The starting design is an 86-residue minibinder that lays two helices against its target, an AMP-binding enzyme C-terminal domain-containing protein from an unclassified Anabaena.

Target sequence: MQLDHHSQVLVTSLNQSFAYQEIEVAIRSSLTVDDCVVIERQTEQGKPELVAYIVPSGLFAPEQLLSHLQTILPRELMPTVFVPISTIPLTDAI

Starting design: SRERYERKIRRAALELNGLKLGKAIELAKQGTEEGKEEIRELMSRMKSYNQVFIRLAKKLGSERLVRELEDLNDEMVGKFEEALAQ

Predicted complex (target, then binder):
């Protein structure tokens, strides 16, 4: 458990400092989103998937967000899961 | 509102262009042909994003934002060419 945590932090730091920031900026460019964070996780089969945690600016509007992102992001960068949340935890509080 | 969307588009364009340029500058320090090819790919992606944001600005009817994004794209292409020339 703890070894997986440290390994995930290293991998996300090396790979996410660029690709996930790009995805997060694209998401924040949507009128329907106030803030977001994108996290890579593995499916049961060990395949990577991207999950976007969304702070909606009003009602959660995943169809509008997806339509917006399809005009901006390359297909290979598209998150597969969108999860509404109330706020992004502060980095020093996590 | 239209102004809020314009602000989001402008901010996103600046941030995405900055991320791509920052990576390009780091790659240029390697002095390799592989690094230069990655810089060209980053520039191509950046230009694609700028074209999308220009289209959005046109749909909003914001001629000012269109000009700003076109100027940003031209400026950034120049900075990428400088990075490639190192």
């Amino acid at each position: 458990m703890q070894l997986d945590h440290h390994s995930q932090v290293l991998v996300t730091s090396l790979n996410q400092s660029f690709a996930y920031q790009e995805i997060e900026v694209a998401i924040r460019s949507s009128l329907t989103v106030d803030d977001c964070v994108v996290i890579e996780r593995q499916t049961e089969q060990g395949k990577p998937e991207l999950v976007a945690y969304i702070v909606p600016s009003g009602l959660f509007a995943p169809e509008q967000l997806l339509s917006h992102l399809q005009t901006i992001l390359p297909r290979e960068l598209m998150p597969t899961v969108f999860v509404p949340i109330s706020t992004i935890p502060l980095t020093d509080a996590i | 509102s239209r102004e809020r969307y314009e602000r989001k588009i402008r901010r996103a364009a600046l941030e995405l262009n900055g991320l791509k340029l920052g990576k390009a500058i780091e790659l240029a320090k390697q002095g390799t042909e592989e690094g230069k090819e990655e810089i060209r790919e980053l520039m191509s992606r950046m230009k694609s994003y700028n074209q999308v944001f220009i289209r959005l600005a046109k749909k909003l009817g914001s001629e000012r934002l269109v000009r700003e994004l076109e100027d940003l794209n031209d400026e950034m292409v120049g900075k990428f060419e400088e990075a490639l020339a190192q």

The binder's first helix follows the target helix that includes Gln21 through Ser29 and reaches the loop beyond it. Its second helix meets target Glu22 and the patch around Ile72. All structures and outcomes here are computed predictions, so experiments might show something different. Each round mutates the working design, the best binder so far, and is judged against it.

## Round 1

Binder Glu15 touches target Val25 and pairs with Arg28, while binder Val52 rests on target Thr71 and Ile72. What do glutamate 15 to glycine and valine 52 to isoleucine together do to target engagement?

Result: Predicted engagement is much weaker. No reliable bound arrangement emerges. Glycine removes a salt bridge and may loosen the helix, but neither mutation is tested separately.

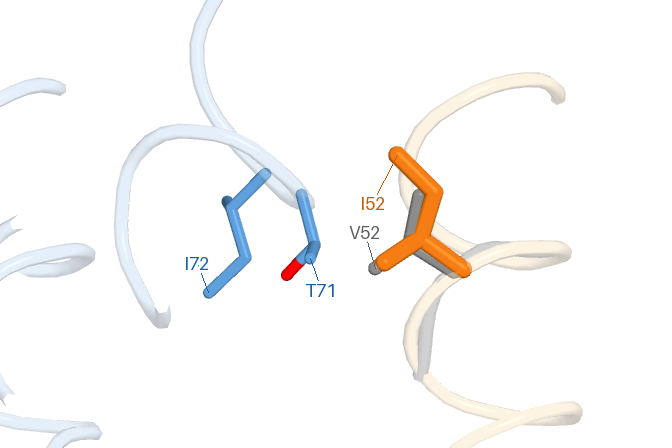
Valine 52 (gray) to isoleucine (orange), overlaid on the earlier pose beside target Thr71 and Ile72 (blue). Here and below, any dashes link polar atoms that lie close in one sampled model; the text counts only contacts that most of the models share.

## Round 2

Binder Leu19 leans on target Gln21. Would leucine 19 to glutamine disrupt binding?

Result: Yes, modelled binding is severely disrupted. The binder cannot be placed with confidence, suggesting that this spot prefers a nonpolar side chain to an amide.

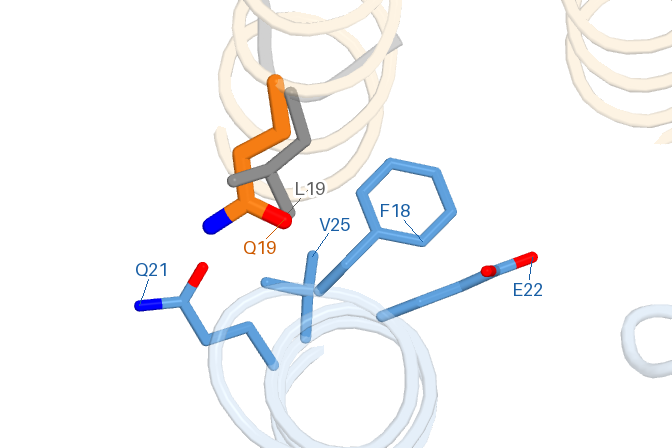
Leucine 19 to glutamine, overlaid on the earlier pose near target Phe18 and Gln21.

## Round 3

Binder Tyr5 touches target Leu31 and hydrogen-bonds to His68. Binder Lys8 hydrogen-bonds to the target backbone at Arg28, Ser30 and Val33. Which way does binding move with tyrosine 5 to isoleucine plus lysine 8 to methionine?

Result: Sharply downward, in the prediction. No dependable complex appears. Neither new side chain can make those hydrogen bonds, and either loss could be responsible.

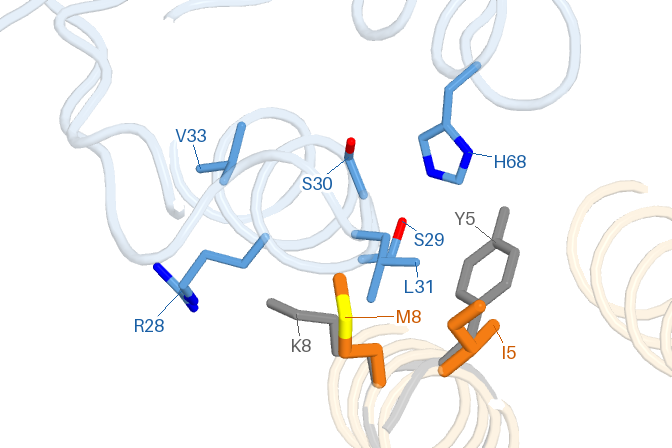
Tyrosine 5 to isoleucine and lysine 8 to methionine, overlaid near target Leu31 and His68.

## Round 4

Binder Lys23 has no lasting target contact, while binder Arg45 pairs with target Glu22 and Glu76 and touches Pro74. Is lysine 23 to phenylalanine with arginine 45 to alanine a neutral change?

Result: No, it is predicted to be very detrimental. The binder's placement becomes uncertain. Lost salt bridges are a plausible cause, though the phenylalanine may contribute.

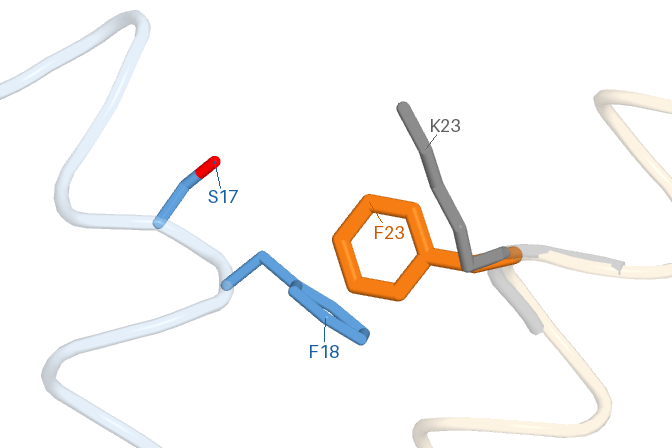
Lysine 23 to phenylalanine, overlaid near target Ser17 and Phe18.

## Round 5

Binder Arg4 lies against target Leu31 and forms a salt bridge with Asp34. Does arginine 4 to tyrosine damage binding?

Result: It does; computed binding suffers badly. No convincing fit is found, probably because a neutral ring cannot replace the charge pairing.

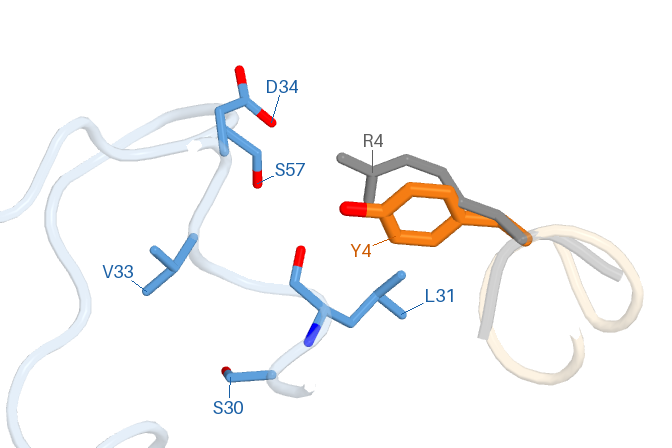
Arginine 4 to tyrosine, overlaid near target Leu31 and Asp34.

## Round 6

Besides bonding to the backbone, binder Lys8 lies along target Ser29, Ser30 and Leu31. How does lysine 8 to tyrosine affect engagement?

Result: Much weaker engagement is expected. The bound position is unresolved. A rigid ring probably cannot reach the backbone oxygens as lysine's flexible, charged tip does.

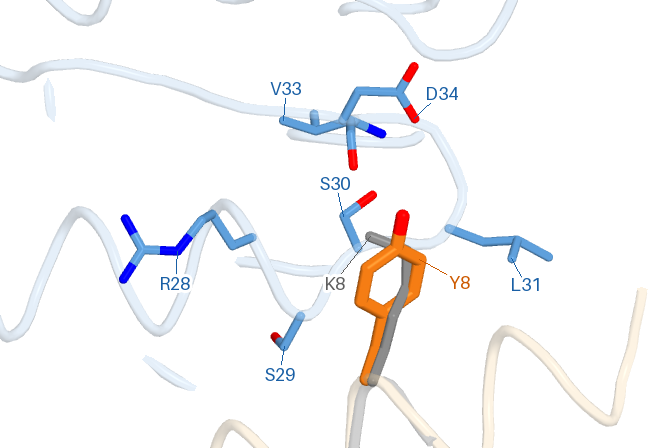
Lysine 8 to tyrosine, overlaid near target Arg28, Ser30 and Val33.

## Round 7

Binder Lys8 makes its backbone bonds where the target helix ends. Would lysine 8 to aspartate disrupt binding?

Result: Yes, predicted binding is heavily disrupted. There is no trustworthy pose. Carbonyl oxygens at a helix end favor positive charge, so a short, acidic side chain is likely a poor partner.

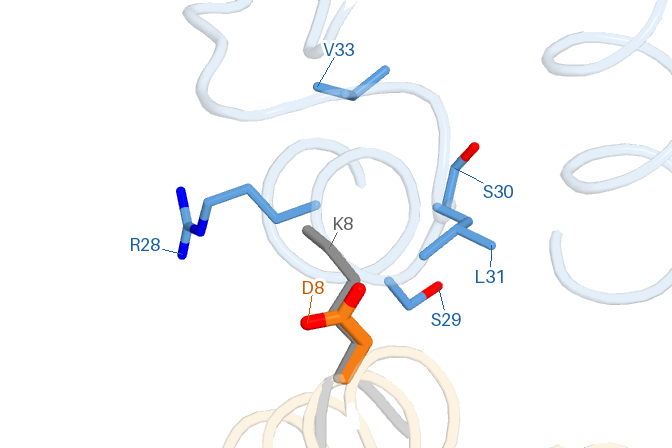
Lysine 8 to aspartate, overlaid near target Arg28, Ser30 and Val33.

## Round 8

Binder Lys20, on the first helix, forms a salt bridge with target Glu22. In which direction, if any, does lysine 20 to histidine move binding?

Result: Upward: modelled binding improves, and His20 joins the working design. It settles against target Phe18 and Glu22, and binder Leu19 also gains contact with Phe18. Covering that aromatic ring may be worth more than the salt bridge.

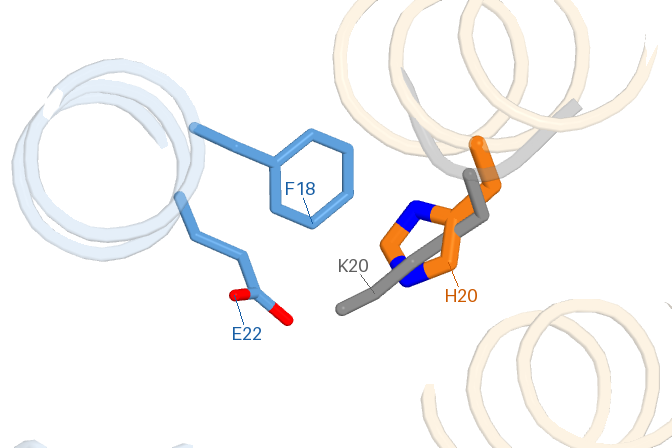
Lysine 20 to histidine, beside target Phe18 and Glu22.

## Round 9

Binder Phe53, on the second helix, only grazes target Ser29 and Ile72. Is phenylalanine 53 to tyrosine neutral for binding?

Result: Yes, it is predicted to be about neutral, and it is not kept. Tyrosine meets both residues more fully, apparently without a net benefit.

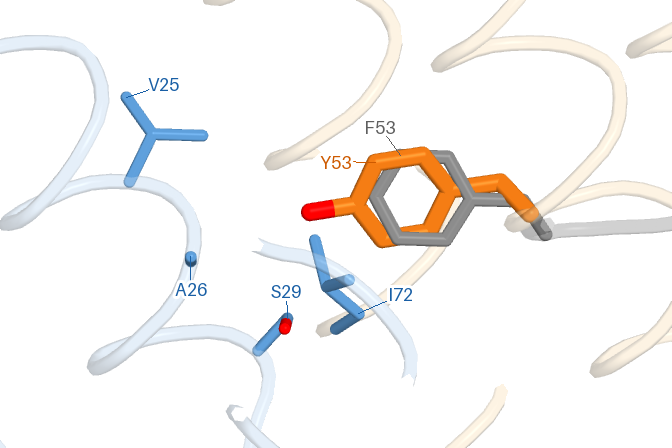
Phenylalanine 53 to tyrosine, beside target Ser29 and Ile72.

## Round 10

Binder Ala12, on the first helix, sits against target Ser29. Does alanine 12 to tyrosine damage binding?

Result: It does; predicted binding suffers greatly. The ring reaches target Val25, Arg28 and Ser29, but binder Arg4 loses target Leu31 and Asp34. Despite some gains along the second helix, the extra bulk seems to pry the first away.

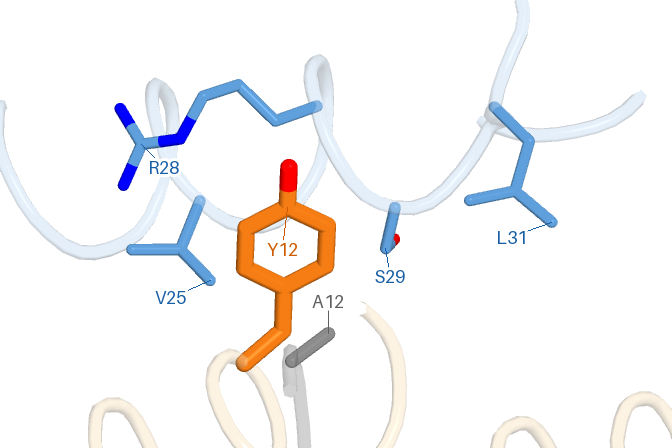
Alanine 12 to tyrosine, beside target Val25, Arg28 and Ser29.

## Round 11

Binder His20 touches target Phe18 and Glu22, and binder Arg45 pairs with that same glutamate. What happens to engagement with histidine 20 to phenylalanine plus arginine 45 to isoleucine?

Result: Computed engagement is far weaker. No reliable complex forms. As in round 4, removing the arginine is a suspect, but a second mutation clouds the cause.

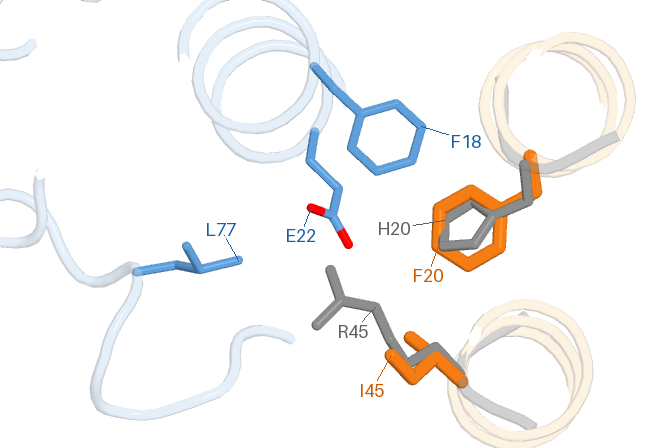
Histidine 20 to phenylalanine and arginine 45 to isoleucine, overlaid near target Phe18 and Glu22.

## Round 12

Binder Ala12 offers target Ser29 just a methyl group. Would alanine 12 to threonine disrupt binding?

Result: Yes, modelled binding drops steeply. Threonine adds contact with target Val25, but binder Tyr5 loses target His68 and binder Arg4 loses its hydrogen bond to the target's Leu31 backbone. Even modest bulk here appears to shift the helix.

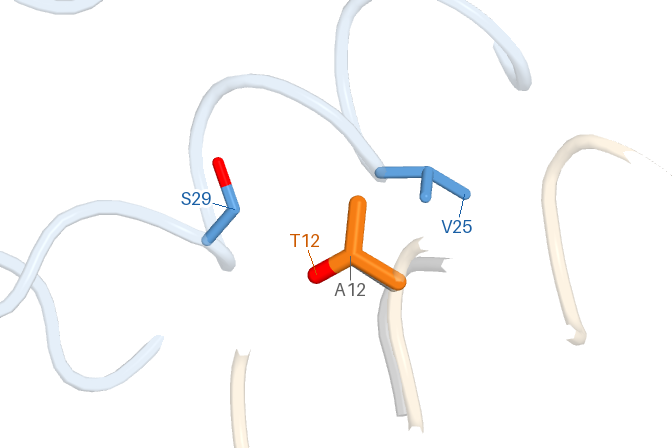
Alanine 12 to threonine, beside target Val25 and Ser29.

## Round 13

Binder Leu19 now touches target Phe18, Gln21 and Glu22. Which way does leucine 19 to isoleucine move binding?

Result: Downward: predicted binding deteriorates. Isoleucine keeps target Phe18 and Gln21 but misses Glu22. Together with round 2, this suggests that leucine's shape and nonpolar character both matter.

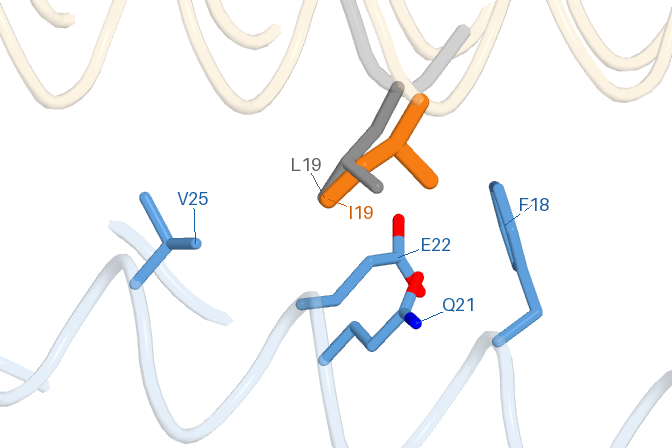
Leucine 19 to isoleucine, beside target Phe18, Gln21 and Glu22.

## Round 14

Binder Leu16, on the first helix, spans target Glu22 and Val25. Is leucine 16 to valine a neutral change?

Result: No, it is computed to be highly detrimental. Valine reaches only target Val25, while binder Arg4 loses target Leu31 and binder Tyr5 loses its hydrogen bond to target His68. The shorter side chain probably leaves a gap that unsettles the helix.

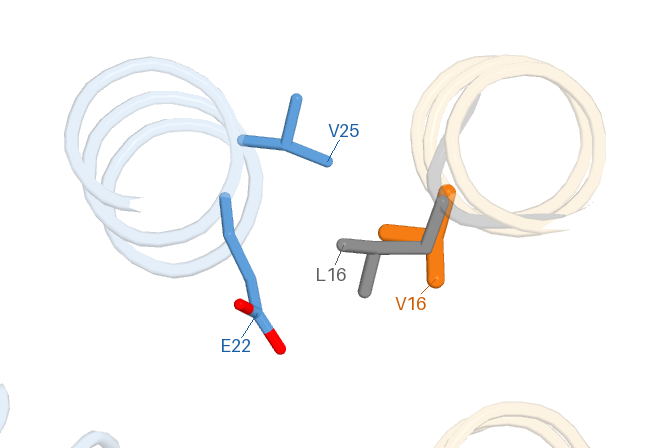
Leucine 16 to valine, beside target Glu22 and Val25.

## Round 15

Binder Leu16 rests on target Glu22 and Val25, and binder Phe53 brushes target Ser29 and Ile72. Does leucine 16 to isoleucine with phenylalanine 53 to tyrosine damage binding?

Result: It doesn't; predicted binding improves, and both mutations enter the working design. Ile16 keeps both partners, and Tyr53 rests on target Ile72. Binder Glu38 and Ser48 gain target Ser13 and Leu3, respectively, while some contacts fade, including binder His20 with target Glu22.

Since Tyr53 alone is neutral, the gain may come from Ile16 or from the pairing. Unlike valine, isoleucine retains leucine's volume, and its different branching may reseat the binder.

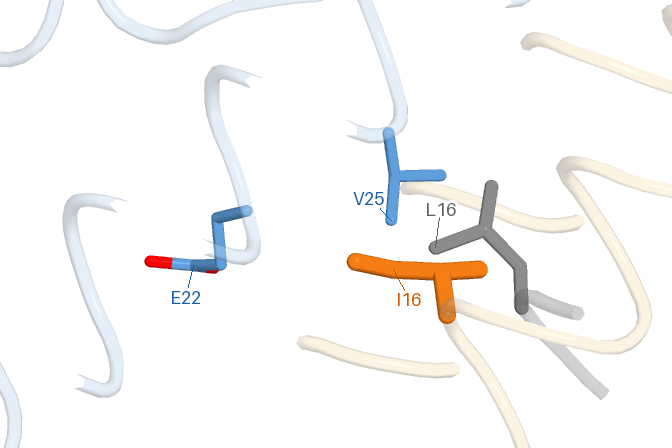
Leucine 16 to isoleucine, beside target Glu22 and Val25.

## Round 16

Binder Ala12 still faces target Ser29. What does alanine 12 to glutamine do to engagement?

Result: Far weaker engagement is predicted. The binder has no clear placement, suggesting that even a flexible side chain is too large here.

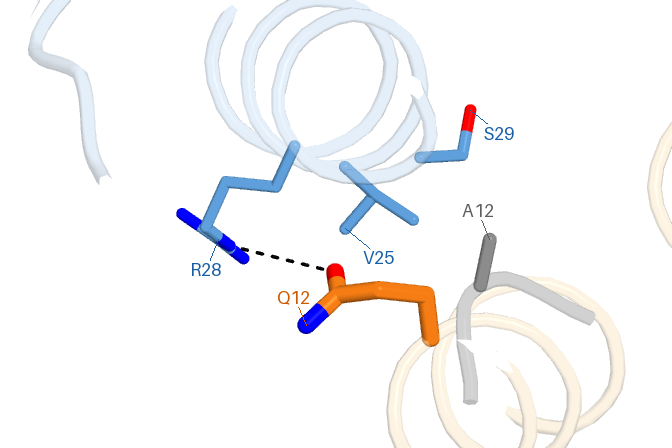
Alanine 12 to glutamine, overlaid near target Val25, Arg28 and Ser29.

## Round 17

Binder Glu15 touches target Val25 and pairs with Arg28, while binder Glu38, on the second helix, hydrogen-bonds to target Thr12 and Ser13. Would glutamate 15 to methionine plus glutamate 38 to arginine disrupt binding?

Result: Yes, modelled binding is badly disrupted. Met15 keeps target Val25 without the salt bridge, and Arg38 only skims target Ser13. Binder Ser48 and Val52 lose target Leu3 and Met1, respectively. Either missing carboxylate could explain the decline.

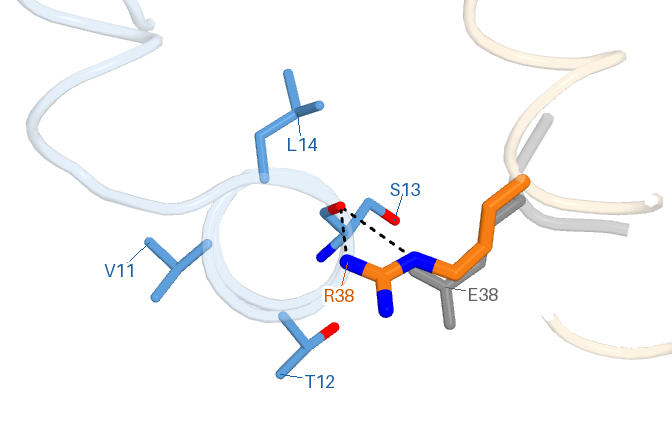
Glutamate 38 to arginine, beside target Thr12 and Ser13.

## What the predictions favor

The best design carries lysine 20 to histidine, leucine 16 to isoleucine and phenylalanine 53 to tyrosine. Its predicted binding is far better than the starting design's, with a confidently modelled interface.

Final design: SRERYERKIRRAALEINGLHLGKAIELAKQGTEEGKEEIRELMSRMKSYNQVYIRLAKKLGSERLVRELEDLNDEMVGKFEEALAQ

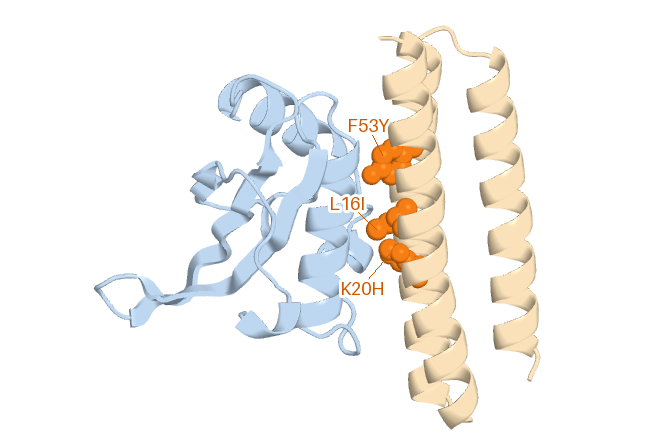
The final complex, with the target pale blue, the binder pale orange and the mutated side chains as orange spheres.

On the binder's first helix, the predictions favor polar anchors: Arg4 for target Asp34, and Lys8 for the backbone at the target helix's end. Position 12 does best small, as alanine. Along target Phe18 to Val25, they favor a nonpolar residue of leucine's size at binder position 16, leucine at 19 and histidine at 20.

Binder Tyr5, Glu15, Glu38 and Arg45 supply hydrogen bonds or complementary charges and look worth keeping, although each is changed only in a pair. Binder Tyr49, Val52, Tyr53 and Leu56 cover target Ile72 with aromatic and nonpolar surface.

The predictions disfavor removing the charged anchors, enlarging position 12, shortening position 16, and making position 19 polar or differently branched. An added local contact seems a poor trade when it loosens the anchors farther along the helix.